Nanobody mutations against a DUF4440 domain-containing protein

The target was a DUF4440 domain-containing protein from Gammaproteobacteria.

Target sequence: MRDEALPRFANDAFYRAFRDRDQAAMARLWSLRQPLLCAHPGARPLYERAAVLESWANILGSPNCPRLEYRIERVLHCGELVLITCYEWSRAQPDGMLLATNGFMLEAGEYRMTIHQAGPVRALVLSGDTGGGERVH

Starting nanobody, numbered sequentially along the chain: EVQLVESGGGLVQTGDSLRLSCAASGSSFSFDITAWFRQAPGKQRELVARVFSDDLTKYADFAKVRFTISRDTAKQTVYLQMSSLRPEDTAVYYCAVAYKGTSYWGQGTQVTVSS

This is the structural model for those sequences.
Amino acid sequence: MRDEALPRFANDAFYRAFRDRDQAAMARLWSLRQPLLCAHPGARPLYERAAVLESWANILGSPNCPRLEYRIERVLHCGELVLITCYEWSRAQPDGMLLATNGFMLEAGEYRMTIHQAGPVRALVLSGDTGGGERVH
Amino acid sequence: EVQLVESGGGLVQTGDSLRLSCAASGSSFSFDITAWFRQAPGKQRELVARVFSDDLTKYADFAKVRFTISRDTAKQTVYLQMSSLRPEDTAVYYCAVAYKGTSYWGQGTQVTVSS
């Protein structure tokens, strides 16, 4: 099945796990296969599942874990890999917008995350609709 | 595992209302995300509405005025109330949930709106 609904829904589940600080859900969202790519803002990339999950455990367990909102910018089909670009921001720091690239592959009937890379991008003025339904907080 | 069963679809006329139901089994607790999608003939499946466990909702632009997503957590059921139906709403409607990092999808229910 090649429709965009499945990977878009997996992308929503990723941001929900982030917002809920749900380490178990985050671990299940990430692919069981390697290599992976996880590059948090300003950090070196991680390629091994154990390191990726440890990085998320640290972020989600931190009192400084951001409460992100997000908006899908584009869905790209690169063969079996689906890339979803998302703007991410926090109401506490609206000028600190990030652009994330989230990659997903079909794995035993489920789209699993294989790529997350996020970094700073110049802030954009977003419509009120983006604040209404795509929050991660 | 979670199983989802949609019901309430059928043939209706332009201007009618219809309520879709999605009953979930295999879980007695709240889902992280509950959503309705639809797929019209020859088109990709698209979001209609979703609700997070904290009731934060999002609607597609075509649904914002005419459709309402709701939940009955005691019955483990999610609803889509559709009003002022139009021929372009003709589609298979799918229920979906996310639970603990896993997505589950129903088989879909057909809604056909005649002119």

All structures and outcomes came from computed predictions, and none was measured.

Trial 1 was F52Y+S53Q in CDR2. Versus the reference, initially the starting nanobody, this variant was predicted to be a far weaker binder. Phe52 had rested against target Arg16, while Ser53 only grazed target Arg16 and Asp20. Both side chains grew, which may have crowded that arginine, but the complex was too uncertain to show new contacts.

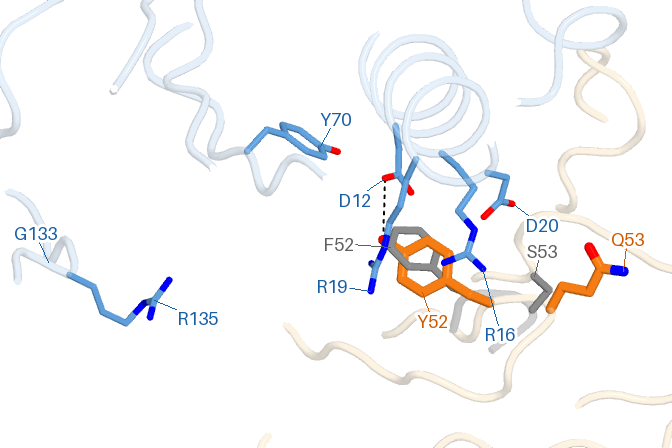
F52Y+S53Q near target Arg16, Arg19 and Asp20, with old side chains in gray, new ones in orange and target residues in blue. Only one of the repeated predictions is pictured each time, with dashes for its possible hydrogen bonds; only those that persist from model to model count as bonds in the text.

Trial 2, D54Q+S103K, greatly decreased binding according to the model. Asp54 had formed a salt bridge with target Arg16, which neutral glutamine could not replace. Ser103 in CDR3 had touched target Phe9 and made a backbone hydrogen bond to target Glu110. No reliable placement emerged, and either mutation could have been responsible.

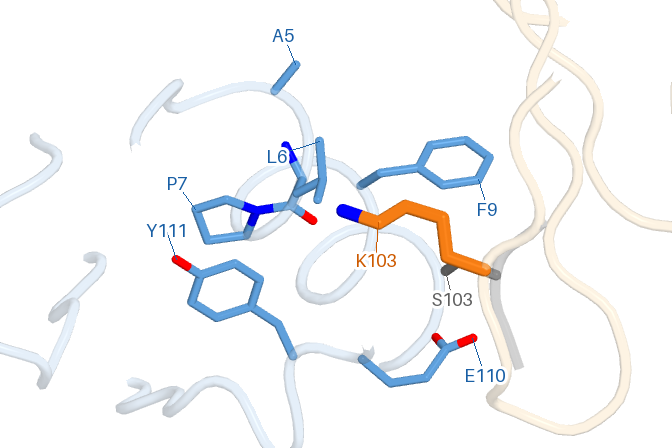
S103K overlaid on the reference pose, near target Leu6, Phe9 and Glu110.

Trial 3 tested R50Y+K100Y, and predicted binding strength fell far below that of the reference. Arg50 in CDR2 had paired with target Asp12, and Lys100 in CDR3 with target Asp22, besides contacting target Arg28. Tyrosines could supply neither salt bridge, a possible reason why the variant found no clear binding position.

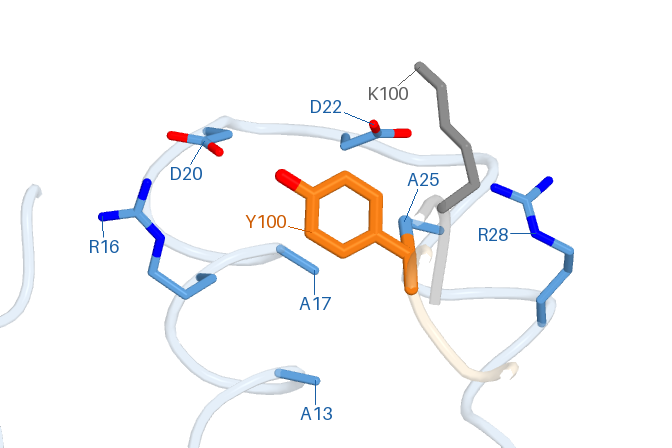
K100Y among target Asp20, Asp22, Ala25 and Arg28.

In trial 4, the K100R+G101I variant was expected to associate far less readily than the reference. Arginine kept the charge that had faced target Asp22, but in a larger group. Gly101 had skimmed target Ala25, Arg28, Leu29 and Arg112. Added bulk or lost glycine flexibility may have disturbed CDR3, though the new contacts were unresolved.

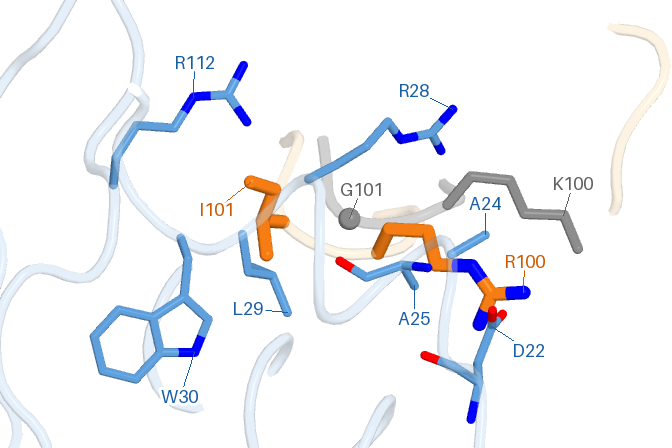
K100R+G101I overlaid on the reference pose, near target Asp22, Arg28 and Leu29.

Trial 5 combined F52H+K58T+V97A+Y99E and bound the target much worse in the model. Of the four original residues, only Phe52 had made a substantial contact, with target Arg16. Histidine may have covered that arginine less well, or the other mutations may have unsettled the nanobody's loops. With no trustworthy complex, the cause stayed open.

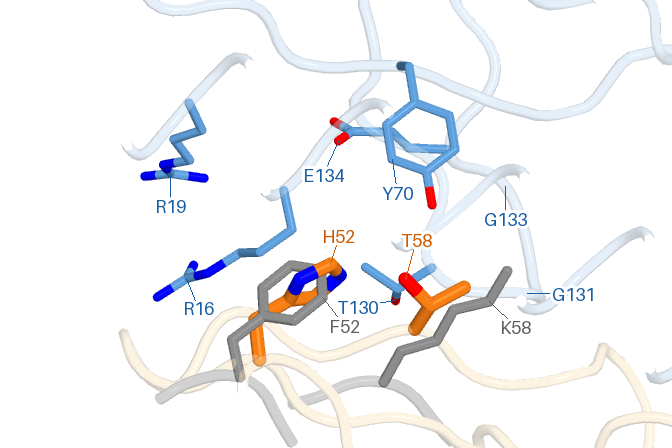
F52H+K58T near target Arg16, Gly133 and Glu134.

Trial 6, R50V+D54R, underperformed the reference by a wide computed margin. It removed both CDR2 salt bridges, Arg50 to target Asp12 and Asp54 to target Arg16, and put a positive charge where an acid had met that arginine. The variant could not be placed reliably, plausibly because the charges no longer matched.

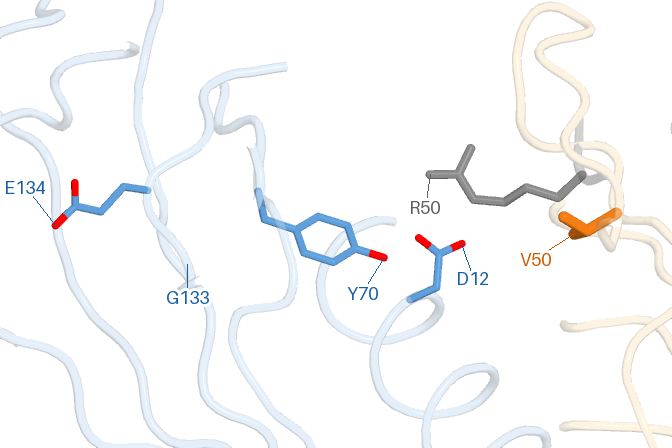
R50V near target Asp12 and Tyr70.

Trial 7 introduced S53N+K58D, giving a predicted stronger binder than the reference. Where Ser53 had scarcely reached target Arg16 and Asp20, the longer asparagine hydrogen-bonded to both, as suits an amide that can donate and accept. Lys58 had brushed target Gly133 and Glu134, whereas Asp58 made no lasting contact. The new bonds may have outweighed losses elsewhere, including the bridge from Lys100 to target Asp22, although neither mutation was tested alone. This variant became the reference.

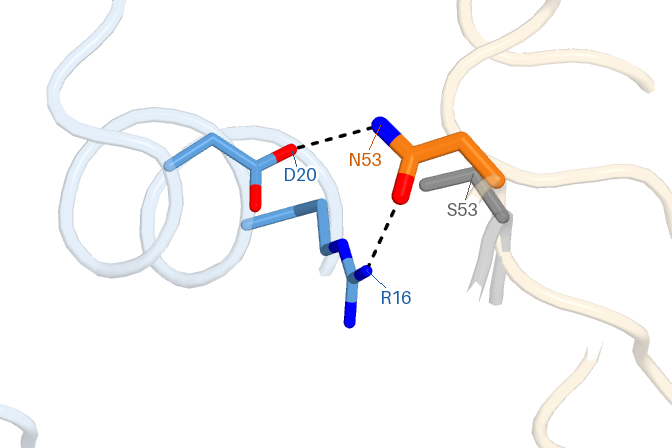
S53N beside target Arg16 and Asp20.

Trial 8, I33L+R50S+D54S+G101Y, sharply reduced modelled binding. Ile33 in CDR1 had lain against target Phe9, Asp12 and Arg16. The two serines gave up the salt bridges to target Asp12 and Arg16, while tyrosine added a large ring to CDR3. The lost charges were a likely contributor, but no dependable structure emerged to check this.

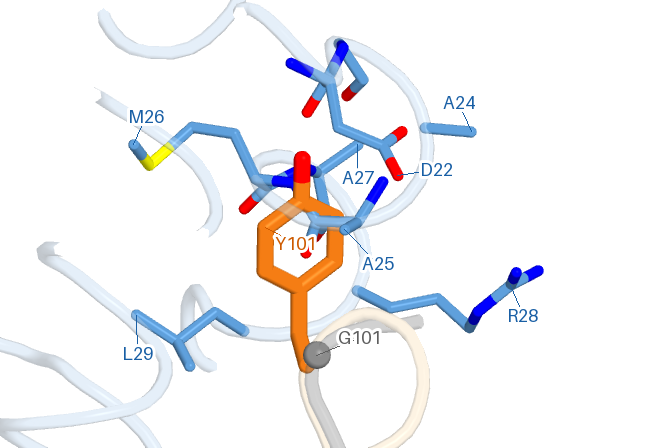
G101Y overlaid on the reference pose, near target Ala25, Arg28 and Leu29.

For trial 9, N53S+A98L, computed binding strength was much lower than for the reference. Restoring serine removed the amide that had bonded to target Arg16 and Asp20. Ala98 in CDR3 had sat against target Phe9, where leucine may have fitted poorly. The binding geometry was uncertain, so the two effects could not be separated.

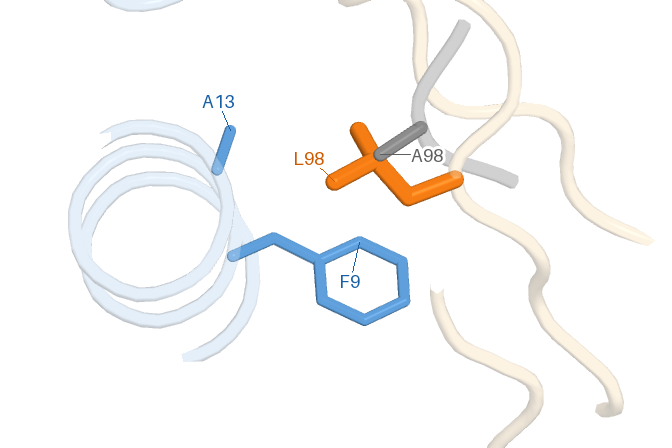
A98L beside target Phe9 and Ala13.

Trial 10 made R50E+S103T, and the variant was predicted to associate much less readily. Thr103 contacted target Phe9 just as serine had. Glu50, however, put a negative charge beside target Asp12 in place of a salt bridge, and framework Gln44 and Arg45 lost their bonds to target Glu4 and Asp3, respectively. Repulsion at position 50 seemed the likelier cause.

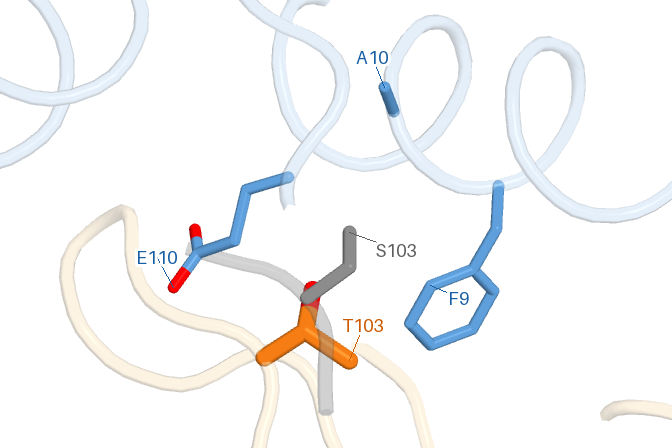
S103T near target Phe9, Ala10 and Glu110.

In trial 11, A96W+S103Y bound far worse in the prediction. Ala96 and Ser103 were both small CDR3 residues in contact with target Phe9. Two large aromatic side chains arriving together may have left that ring too little room, although the model settled on no clear arrangement.

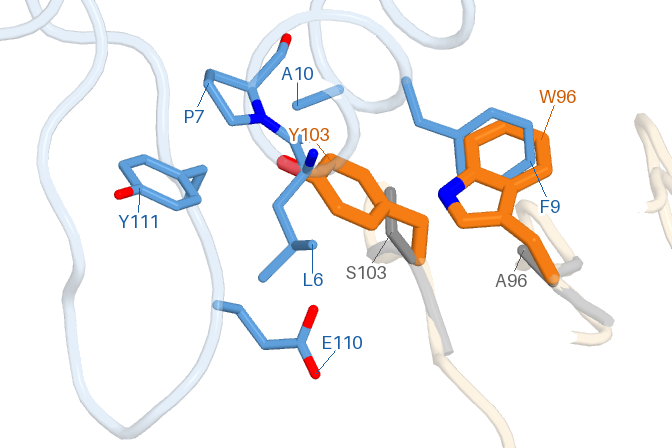
A96W+S103Y overlaid on the reference pose, near target Leu6, Phe9 and Glu110.

Trial 12, D32N+S103A, fell far short of the reference in the computed comparison. Asparagine removed a CDR1 negative charge that had sat near target Asp20 and Asp22, and alanine removed the hydroxyl from a serine touching target Phe9. The old contacts did not explain so large a loss, and new ones could not be assigned.

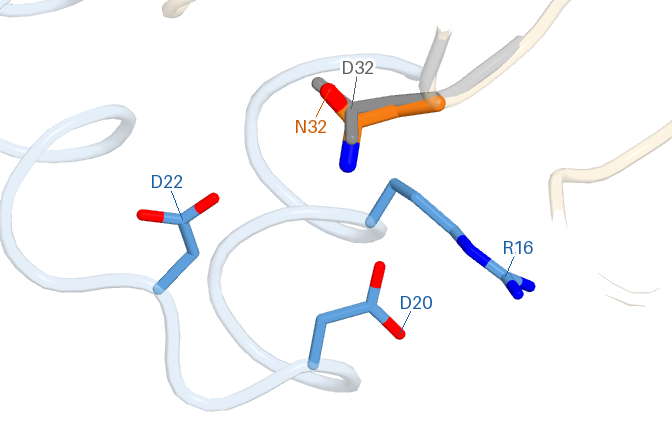
D32N overlaid on the reference pose, near target Arg16, Asp20 and Asp22.

Trial 13 was T102R+S103F, predicted to be a stronger binder than the reference. Ser103 had contacted only target Phe9, but phenylalanine spread across target Phe9, Ala10, Ala13, Leu29 and Glu110, with a backbone hydrogen bond to the last. Arg102, like the threonine, made only glancing contacts. Lys100 regained its bridge to target Asp22, while Gln44 and Trp105 lost contacts with target Glu4 and Ala5. Covering a largely nonpolar patch probably helped, and both mutations passed into the new reference.

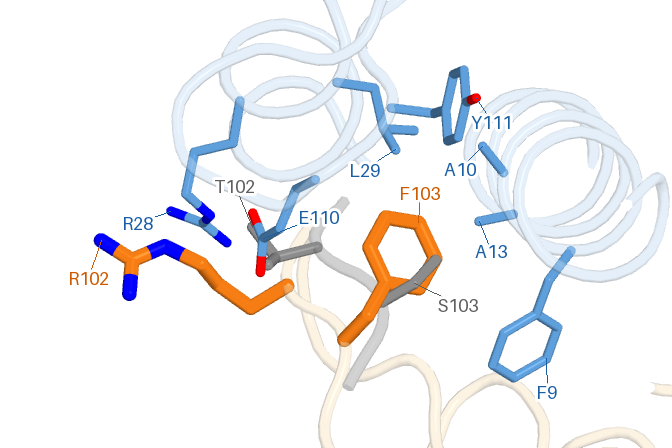
T102R+S103F among target Phe9, Ala13, Arg28, Leu29 and Glu110.

Trial 14, S30T+A98R, greatly decreased binding according to the model. Ser30 in CDR1 had made no persistent target contact, so suspicion fell on position 98. A long, charged arginine seemed ill suited to the site alanine had occupied against target Phe9, but the variant yielded no reliable complex to inspect.

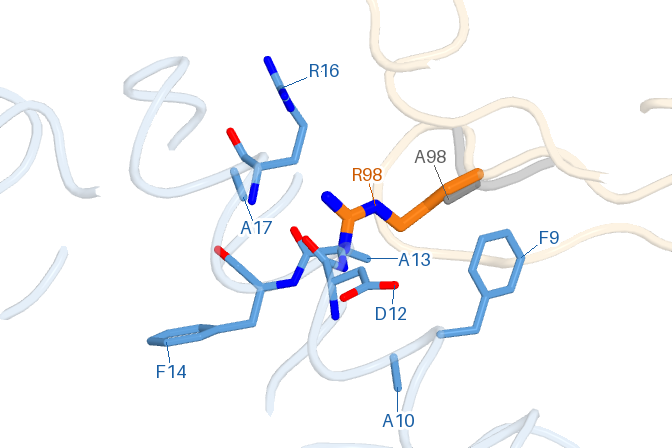
A98R overlaid on the reference pose, near target Phe9, Ala13 and Arg16.

Trial 15 combined S28T+D32S+A98I+F103S, and predicted binding strength was higher than for the reference. Position 28 remained without a stable contact. Ser32 removed the negative charge near target Asp20 and Asp22. Ile98 kept alanine's contact with target Phe9 and also reached target Ala13, while Ser103 retained only Phe9 from the patch phenylalanine had covered.

Elsewhere, Gln44 recovered its hydrogen bond to the backbone of target Glu4, and Lys100 traded its bridge to target Asp22 for packing against target Arg28. Reduced repulsion and the isoleucine's fit may together have offset the lost ring, but no mutation was isolated. All four were carried into the reference.

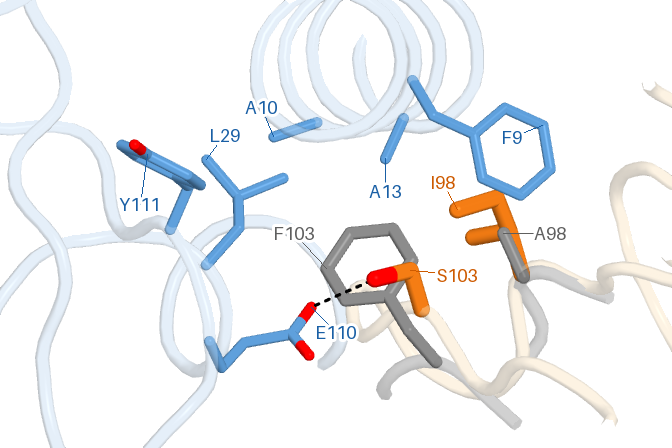
A98I+F103S near target Phe9, Ala13 and Leu29.

In trial 16, the I33Q+R102H variant was expected to associate far less readily. Ile33 had given target Phe9, Asp12 and Arg16 a nonpolar surface that glutamine would probably mimic poorly. In this reference, Arg102 had lain against target Arg28, Glu110 and Arg112 despite the nearby like charges, and histidine was shorter. Either change could have mattered, as the variant's placement was unresolved.

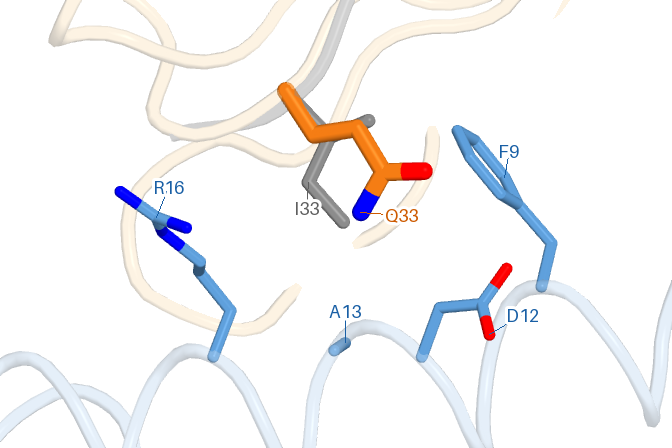
I33Q overlaid on the reference pose, near target Phe9, Asp12 and Arg16.

The best design overall came from trial 15. It differed from the start by S28T+D32S+S53N+K58D+A98I+T102R and was predicted to bind far better, with a confidently modelled interface.

Final sequence: EVQLVESGGGLVQTGDSLRLSCAASGSTFSFSITAWFRQAPGKQRELVARVFNDDLTDYADFAKVRFTISRDTAKQTVYLQMSSLRPEDTAVYYCAVIYKGRSYWGQGTQVTVSS

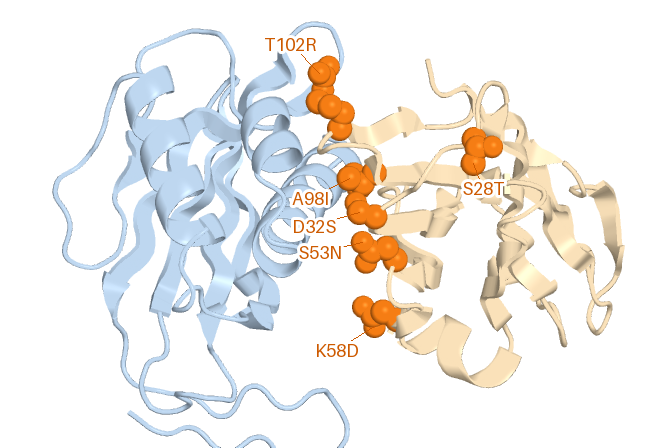
The whole final complex, with the target in pale blue, the binder in pale orange and side chains that differ from the start as orange spheres.

The predictions favored a binder that surrounded target Phe9 with a mostly nonpolar surface, here Ile33, Ala35, Phe37, Ala96, Ile98, Ser103 and Trp105. Beside it, they favored matched polar groups in CDR2: positive Arg50 for target Asp12, negative Asp54 and aromatic Phe52 for target Arg16, and the Asn53 amide for target Arg16 and Asp20. Framework Gln44 and Arg45 held the target's N-terminus, while Lys100 and Arg102 lay against target Arg28.

Other preferences seemed to depend on shape and accompanying mutations. Isoleucine at binder position 98 appeared in an improved design, but leucine and arginine did not. The same held for serine versus asparagine at 32, and both serine and phenylalanine featured in improvements at 103. Because every trial changed several residues, these single-position preferences remained inferences. The predictions most consistently disfavored variants that removed or reversed the charges at binder positions 50 and 54. On thinner evidence, they also argued against enlarging Gly101, or facing target Phe9 with long polar side chains or two new aromatic ones at once.